Shaping a nanobody against a bacterial DUF192 protein

A tryptophan, with its broad double ring, stands out at the site considered here on a bacterial DUF192 domain-containing protein. It sits on a strand, in a surface that mixes hydrophobic side chains with charged loops. Every structure and binding outcome described here comes from computational prediction rather than measurement.

The target sequence is: MTMRFDAVVSVRFLQSAEGGRRTDIVGQVYACPLFVAGRVFACRVLLQEGRAVLGESYELPVAFLFPEDALAVANVGEGVSLWEGRTIARGRILRVAWRRLQE

The starting nanobody is: QVQLQESGGGLEQPGGSLRLSCATSGVTSSIFLIGWYRQAPGKQRELVATFLIGGITHYADFVEGRFTISRDNAKNTVYLQMNGLRPEDTAVYYCHAFAYDPGGSGNKEYWGQGTQVTVSS

Here is the predicted structure of the unmutated complex.
Amino acid sequence: MTMRFDAVVSVRFLQSAEGGRRTDIVGQVYACPLFVAGRVFACRVLLQEGRAVLGESYELPVAFLFPEDALAVANVGEGVSLWEGRTIARGRILRVAWRRLQE
Amino acid sequence: QVQLQESGGGLEQPGGSLRLSCATSGVTSSIFLIGWYRQAPGKQRELVATFLIGGITHYADFVEGRFTISRDNAKNTVYLQMNGLRPEDTAVYYCHAFAYDPGGSGNKEYWGQGTQVTVSS
């Protein structure tokens, strides 16, 4: 399986006391909604360390389920949040992958 | 947990219509994405339409305005209204959902068993 990434985000996972998850995330890949520019998109994020610790910040590669729709509004510097029934992480877009226009 | 049950498939003529239903049960309030995929024999499963949290819909290009996804929250049911059916729409249609797990095991993906749609003269 090849994991293709459409963007990189820098996010901090909220503490439980801030309304985040109750436990750390364990796993290499985590699927969730991502909010950006007032829109929501399904995505998978890569957790290179195999986990995300509550309260910690990470630079995460992101693969969108529908990349063209998401990339139409996901600009560098835009605020983002990850969601699991509530906001669980907040941050910004660091980098966006270009496909056709960069040729 | 979430369970998905499709219905409404069948045989139809070109130009005809069908409405597919996906009944959801279990922790349905945790669903943040739900929609339809299809798989024709010998082909990979492909997106048809989705309904995202916040009421946002997405359609594959091949739909060309012929299909409409909708939701009845009181019945916990998502519909795919298919109009202008063509022979190339022949496939097994699957209901698909992503849901968060309030117990903290992460977001999970769910599939129904599928319902056959056949379009032939």

Numbering runs sequentially along each chain, without an antibody scheme. The starting design, the initial running best, has no reliably predicted pose on the target.

What does N107L do in the binder's CDR3? Predicted binding is reduced, so Asn107 stays. Neither design docks convincingly, leaving no contacts to explain the difference.

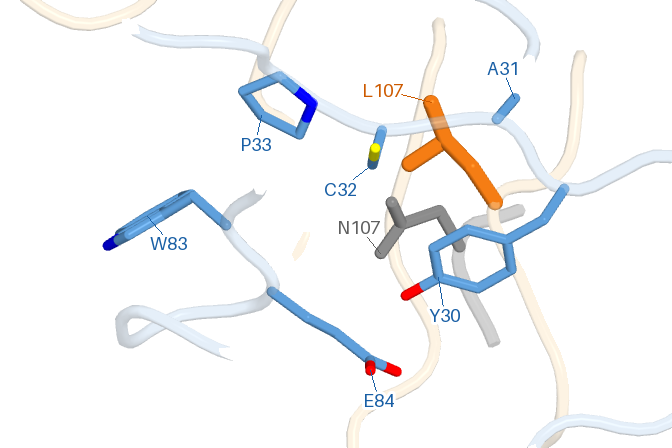
N107L is shown with the old side chain gray, the new one orange and target residues, including Tyr30, Ala31 and Trp83, blue. Dashes in these pictures mark polar contacts in a single prediction; a bond that most other predictions lack is treated as absent in the text.

How do L33Y in CDR1 and G104F and G106L in CDR3 fare together? The variant ranks lower and is dropped. All three add bulk, but with the pose still uncertain, the cause is unclear.

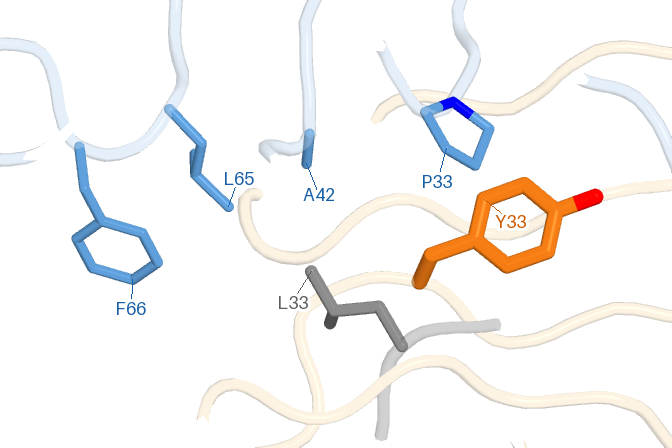
L33Y appears with target Pro33, Ala42, Leu65 and Phe66.

What comes of P102D and S105V in CDR3? Predicted binding is improved, and both enter the running best. A pose emerges in which binder Val105 grazes target Arg21 and Val26, while binder Asp102 has no consistent partner. These sparse contacts do not reveal which replacement helps.

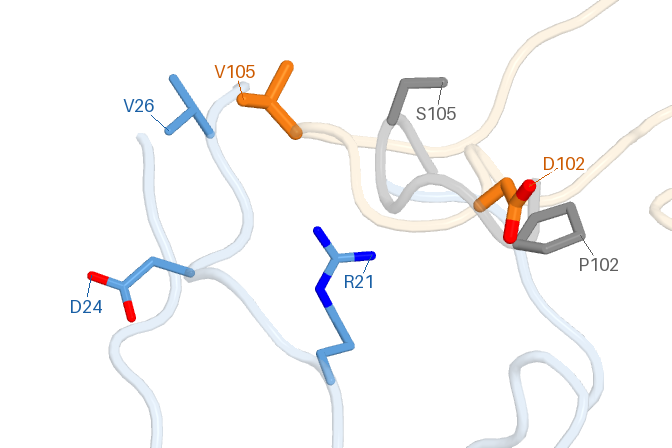
P102D and S105V are drawn with target Arg21, Asp24 and Val26.

What about L52F and I53F in CDR2, with G104E in CDR3? Predicted binding is essentially unchanged, and none is kept. Binder Phe52 retains leucine's contacts with target Val40, Phe41 and Ala42 and adds Pro33. Binder Phe53 reaches beyond target Trp83 to Pro33, Phe35 and Val40. Position 104, however, loses its backbone hydrogen bonds to target Arg21 and Thr23, so gains and losses may cancel.

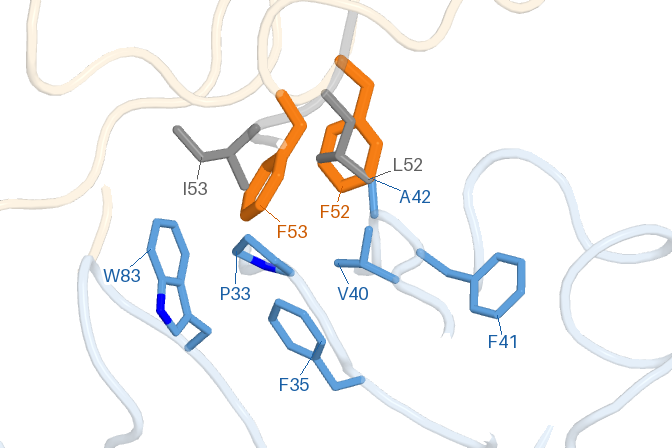
L52F and I53F appear with target Pro33, Phe35, Val40 and Trp83.

How does D101E in CDR3 compare? It ranks lower, so Asp101 remains. The aspartate lightly touches target Glu84, whereas the glutamate variant has no dependable pose. A longer acidic side chain may bring the two negative charges closer.

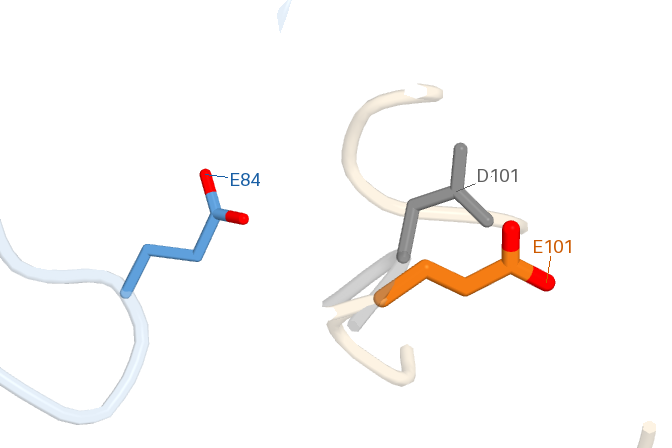
D101E is shown with target Glu84.

What follows from I53V and I56V in CDR2, with F98L in CDR3? Predicted affinity rises sharply, and all three are carried forward. Binder residue 53 moves its packing from target Trp83 to Pro33, while residue 56 still just brushes target Val40. Binder Leu98 touches target Ala31 and Arg44 more lightly than phenylalanine does. Elsewhere, binder Leu33 gains contact with target Ala42, and binder Glu109 loses its salt bridge to target Arg44. Smaller hydrophobic side chains may let the nanobody seat better, though no single replacement can be credited.

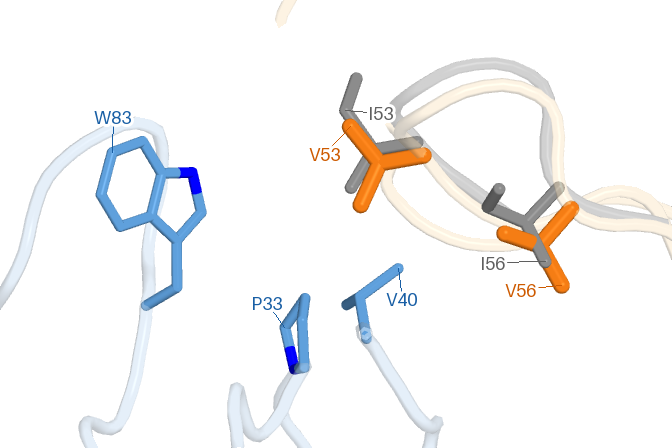
I53V and I56V appear with target Pro33, Val40 and Trp83.

What does D101N do? Predicted binding is greatly improved, giving a new running best. Binder Asp101 only skims target Arg21, whereas Asn101 makes a backbone hydrogen bond to target Tyr30. Binder His58, Tyr100 and Asp102 gain packing against target Asp69, Pro33 and Arg21, respectively, although binder Gly104 and Val105 lose backbone hydrogen bonds. Removing a negative charge near target Glu84 while keeping the size may let CDR3 resettle, which also fits the result with glutamate.

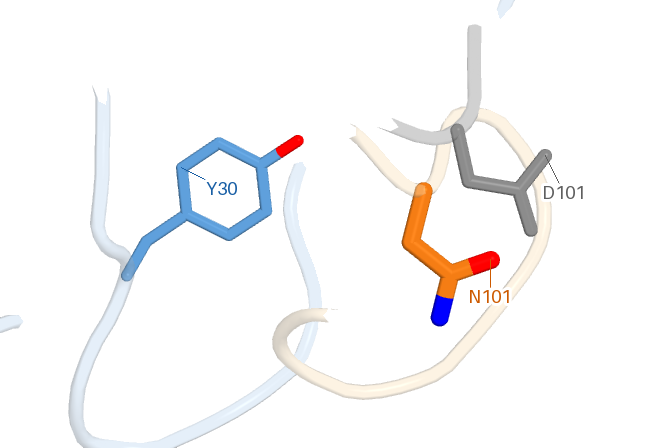
D101N is drawn with target Tyr30.

How do F32M in CDR1 and Y59N in CDR2 fare? The variant ranks far lower and is discarded. Binder Phe32 lies against target Ala31, Cys32 and Pro33, while methionine meets Pro33, Trp83 and Glu84 in a shifted pose. Binder Glu109 regains its salt bridge, but binder Leu33, His58 and Tyr100 each lose an interaction. Position 59 only grazes target Phe66 either way, making the lost ring at 32 the likelier cause.

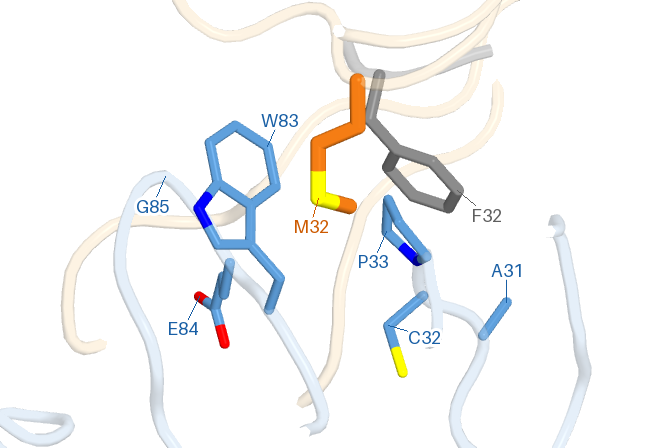
F32M appears with target Ala31, Cys32, Pro33, Trp83 and Glu84.

What happens with Y100L and N101G in CDR3? Predicted affinity falls steeply, and the running best stands. No credible pose remains. Binder Tyr100 rests against target Pro33, Trp83, Glu84 and Gly85 and hydrogen bonds to the Gly85 backbone. Leucine has neither its ring nor its hydroxyl, and glycine at 101 may loosen the backbone that bonds to target Tyr30.

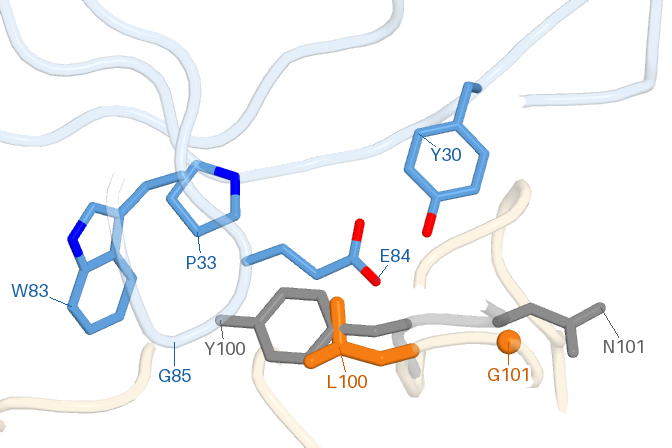
Y100L and N101G are overlaid on the earlier pose, with target Tyr30, Pro33, Trp83 and Gly85.

What is the effect of L33A in CDR1 with V105S in CDR3? The design ranks about level and is not adopted. Alanine gives up binder Leu33's packing on target Ala42 and Leu65. Serine only brushes target Val26 and Gly27, where valine sits against Val26. Binder His58 gains contact with target Phe41 but loses its hydrogen bond to Asp69. The lost contacts seem dispensable, or compensated.

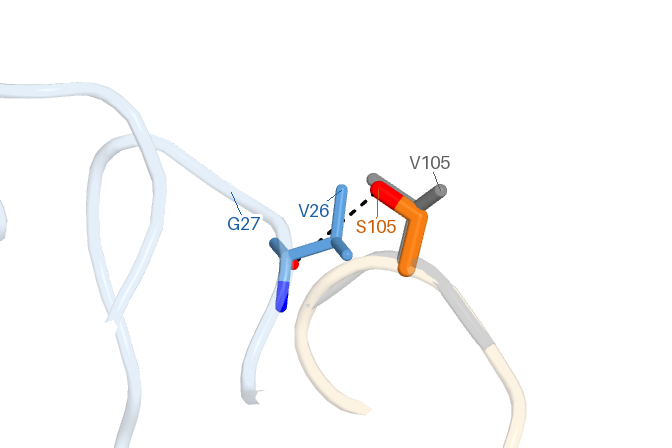
V105S is shown with target Val26 and Gly27.

What about L52A in CDR2, with D102E and G103L in CDR3? Predicted binding is greatly reduced, the pose becomes uncertain, and none is retained. In the running best, Leu52 covers target Val40, Phe41 and Ala42. Binder Asp102 forms a salt bridge with target Arg21 and hydrogen bonds to Arg22 and Thr23, and binder Gly103 bonds through its backbone to that same threonine. Alanine may leave a gap, while the larger CDR3 residues may disturb this close polar fit.

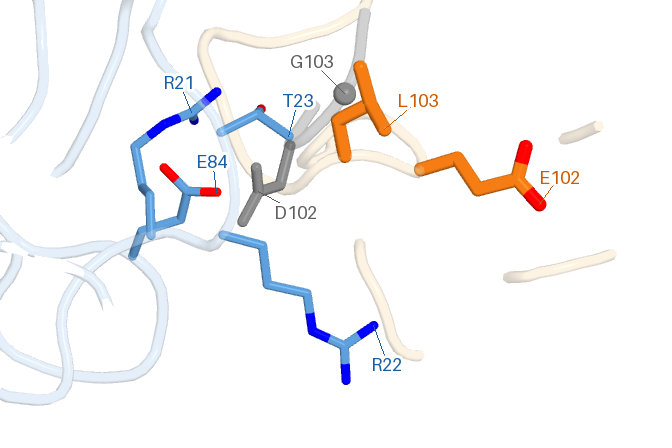
D102E and G103L are laid onto the earlier pose, with target Arg21, Arg22, Thr23 and Glu84.

How do H58F and Y59W in CDR2, with G104Q in CDR3, compare? The variant ranks much lower and is set aside, with no trustworthy pose. Binder His58 packs against target Phe66 and Asp69 and makes a hydrogen bond to Asp69 that a phenyl ring cannot. Binder Tyr59 and Gly104 only skim target Phe66 and Val26, respectively, but added bulk there could also contribute.

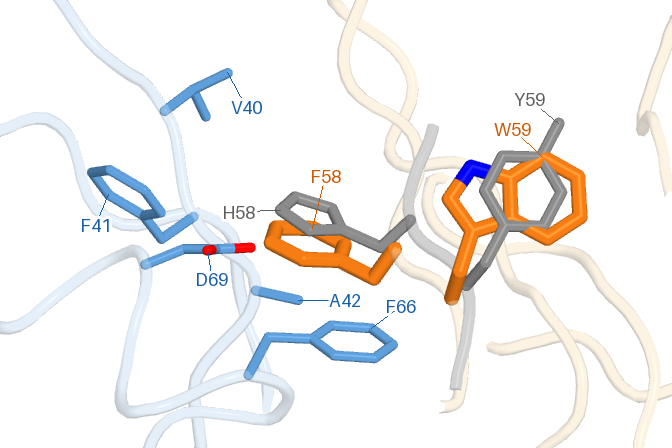
H58F and Y59W are overlaid on the earlier pose, with target Phe41, Phe66 and Asp69.

What do L52F in CDR2 and Y100D in CDR3 do together? Predicted affinity falls sharply, and neither is kept. The variant cannot be placed reliably. Phenylalanine is tolerated on target Val40 to Ala42 in an earlier trial, so suspicion falls on binder Asp100, which removes the ring from target Pro33 and Trp83 and would put a negative charge near Glu84.

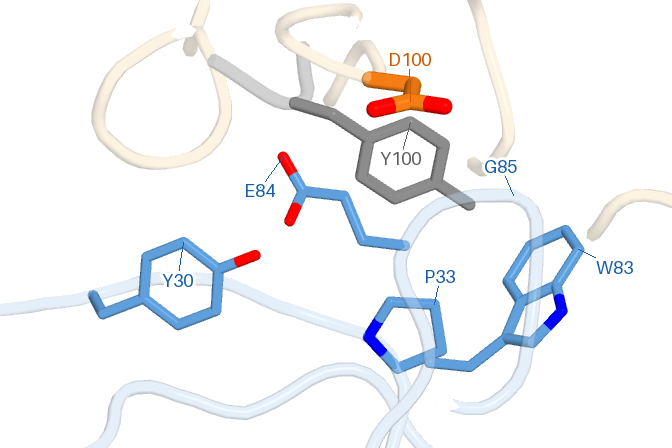
Y100D appears with target Pro33, Trp83, Glu84 and Gly85.

What comes of F32L in CDR1 with V105N in CDR3? Predicted binding is strongly reduced, leaving the running best in place. No clear pose survives. Leucine lacks the flat ring that covers target Ala31 to Pro33, and asparagine is a polar partner for target Val26. Since serine is tolerated at binder position 105, losing Phe32 again seems the likelier explanation.

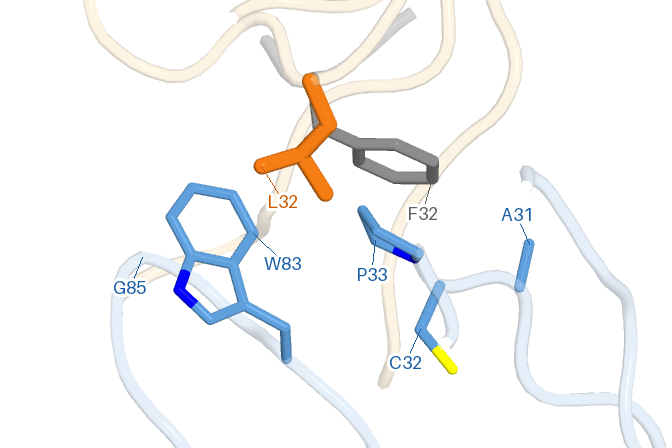
F32L is drawn with target Ala31, Cys32, Pro33 and Trp83.

How does F32I in CDR1 fare with Y100L and N107V in CDR3? The design ranks far lower and is dropped, its pose unresolved. Both binder rings on target Pro33 are gone. Binder Asn107 lies against target Tyr30 and Ala31 and hydrogen bonds to the Ala31 backbone, which valine's side chain cannot do. Any of these losses could matter.

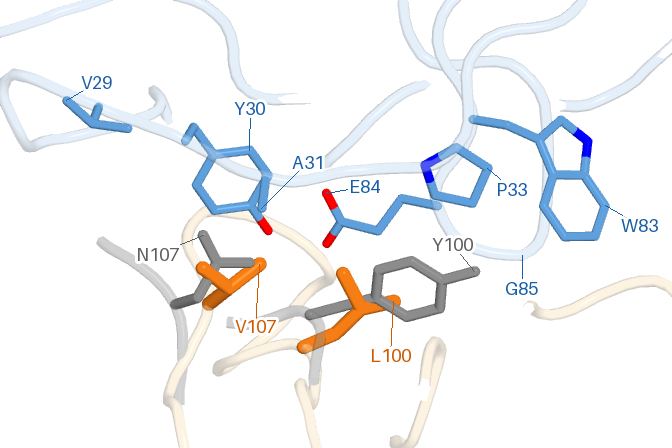
Y100L and N107V are laid onto the earlier pose, with target Tyr30, Ala31, Pro33 and Trp83.

What happens with Y59E in CDR2 and D102H and G103S in CDR3? Predicted affinity falls a long way, and none is carried forward. Binder His102 makes backbone hydrogen bonds to target Arg21 and Thr23 and also bonds to Glu84, but lacks aspartate's salt bridge. Binder Glu59 and Ser103 find no lasting partners, and Asn101 loses its bond to target Tyr30. Disruption of this polar network probably outweighs relief from the like charges of binder Asp102 and target Glu84.

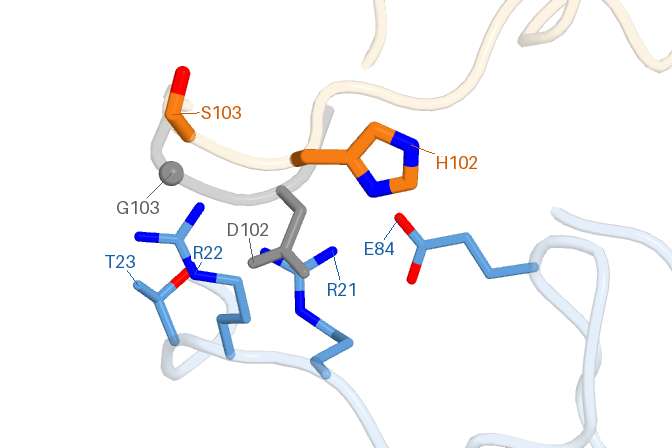
D102H and G103S appear with target Arg21, Arg22, Thr23 and Glu84.

Which design is best overall? It is the one carrying I53V, I56V, F98L, D101N, P102D and S105V, which ranks far higher than the start and has a confidently predicted interface.

Its sequence is: QVQLQESGGGLEQPGGSLRLSCATSGVTSSIFLIGWYRQAPGKQRELVATFLVGGVTHYADFVEGRFTISRDNAKNTVYLQMNGLRPEDTAVYYCHALAYNDGGVGNKEYWGQGTQVTVSS

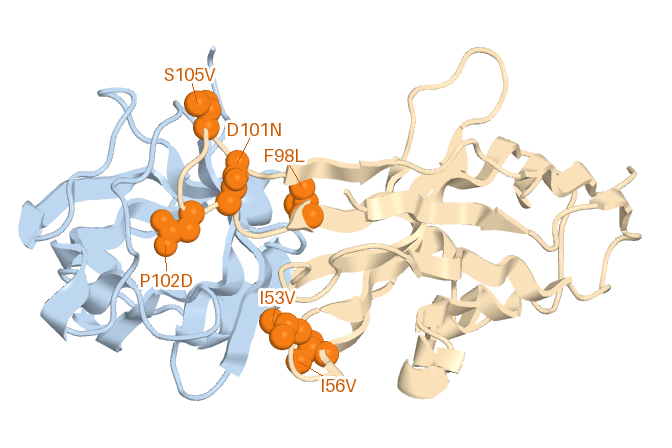
The whole final complex shows the target in pale blue and the binder in pale orange, with side chains that differ from the start as orange spheres.

What does this target want from a binder? The predictions favor aromatic rings at binder positions 32 and 100 around target Pro33, with Tyr100 also reaching target Trp83 and Gly85. They favor neutral Asn101 over either acid, the one gain traced to a single replacement. Binder Asp102 and Gly103 suit the target loop from Arg21 to Thr23, while binder Gly106 and Asn107 bond to the backbones of target Val26 and Ala31, respectively.

In CDR2, hydrophobic Leu52, Val53 and Val56 cover the target's strands, and the preferred design pairs these modest side chains with Leu98 in CDR3. Binder Leu47, Thr50 and His58 meet target Phe66, with the histidine also bonding to target Asp69. Binder positions 33 and 105 appear more forgiving.

The predictions argue against negative charge at binder position 101. With less certainty, since the replacements come in groups, they also disfavor removing either ring at 32 or 100, shrinking Leu52, replacing His58 or Asn107 with nonpolar residues, and enlarging Asp102 and Gly103.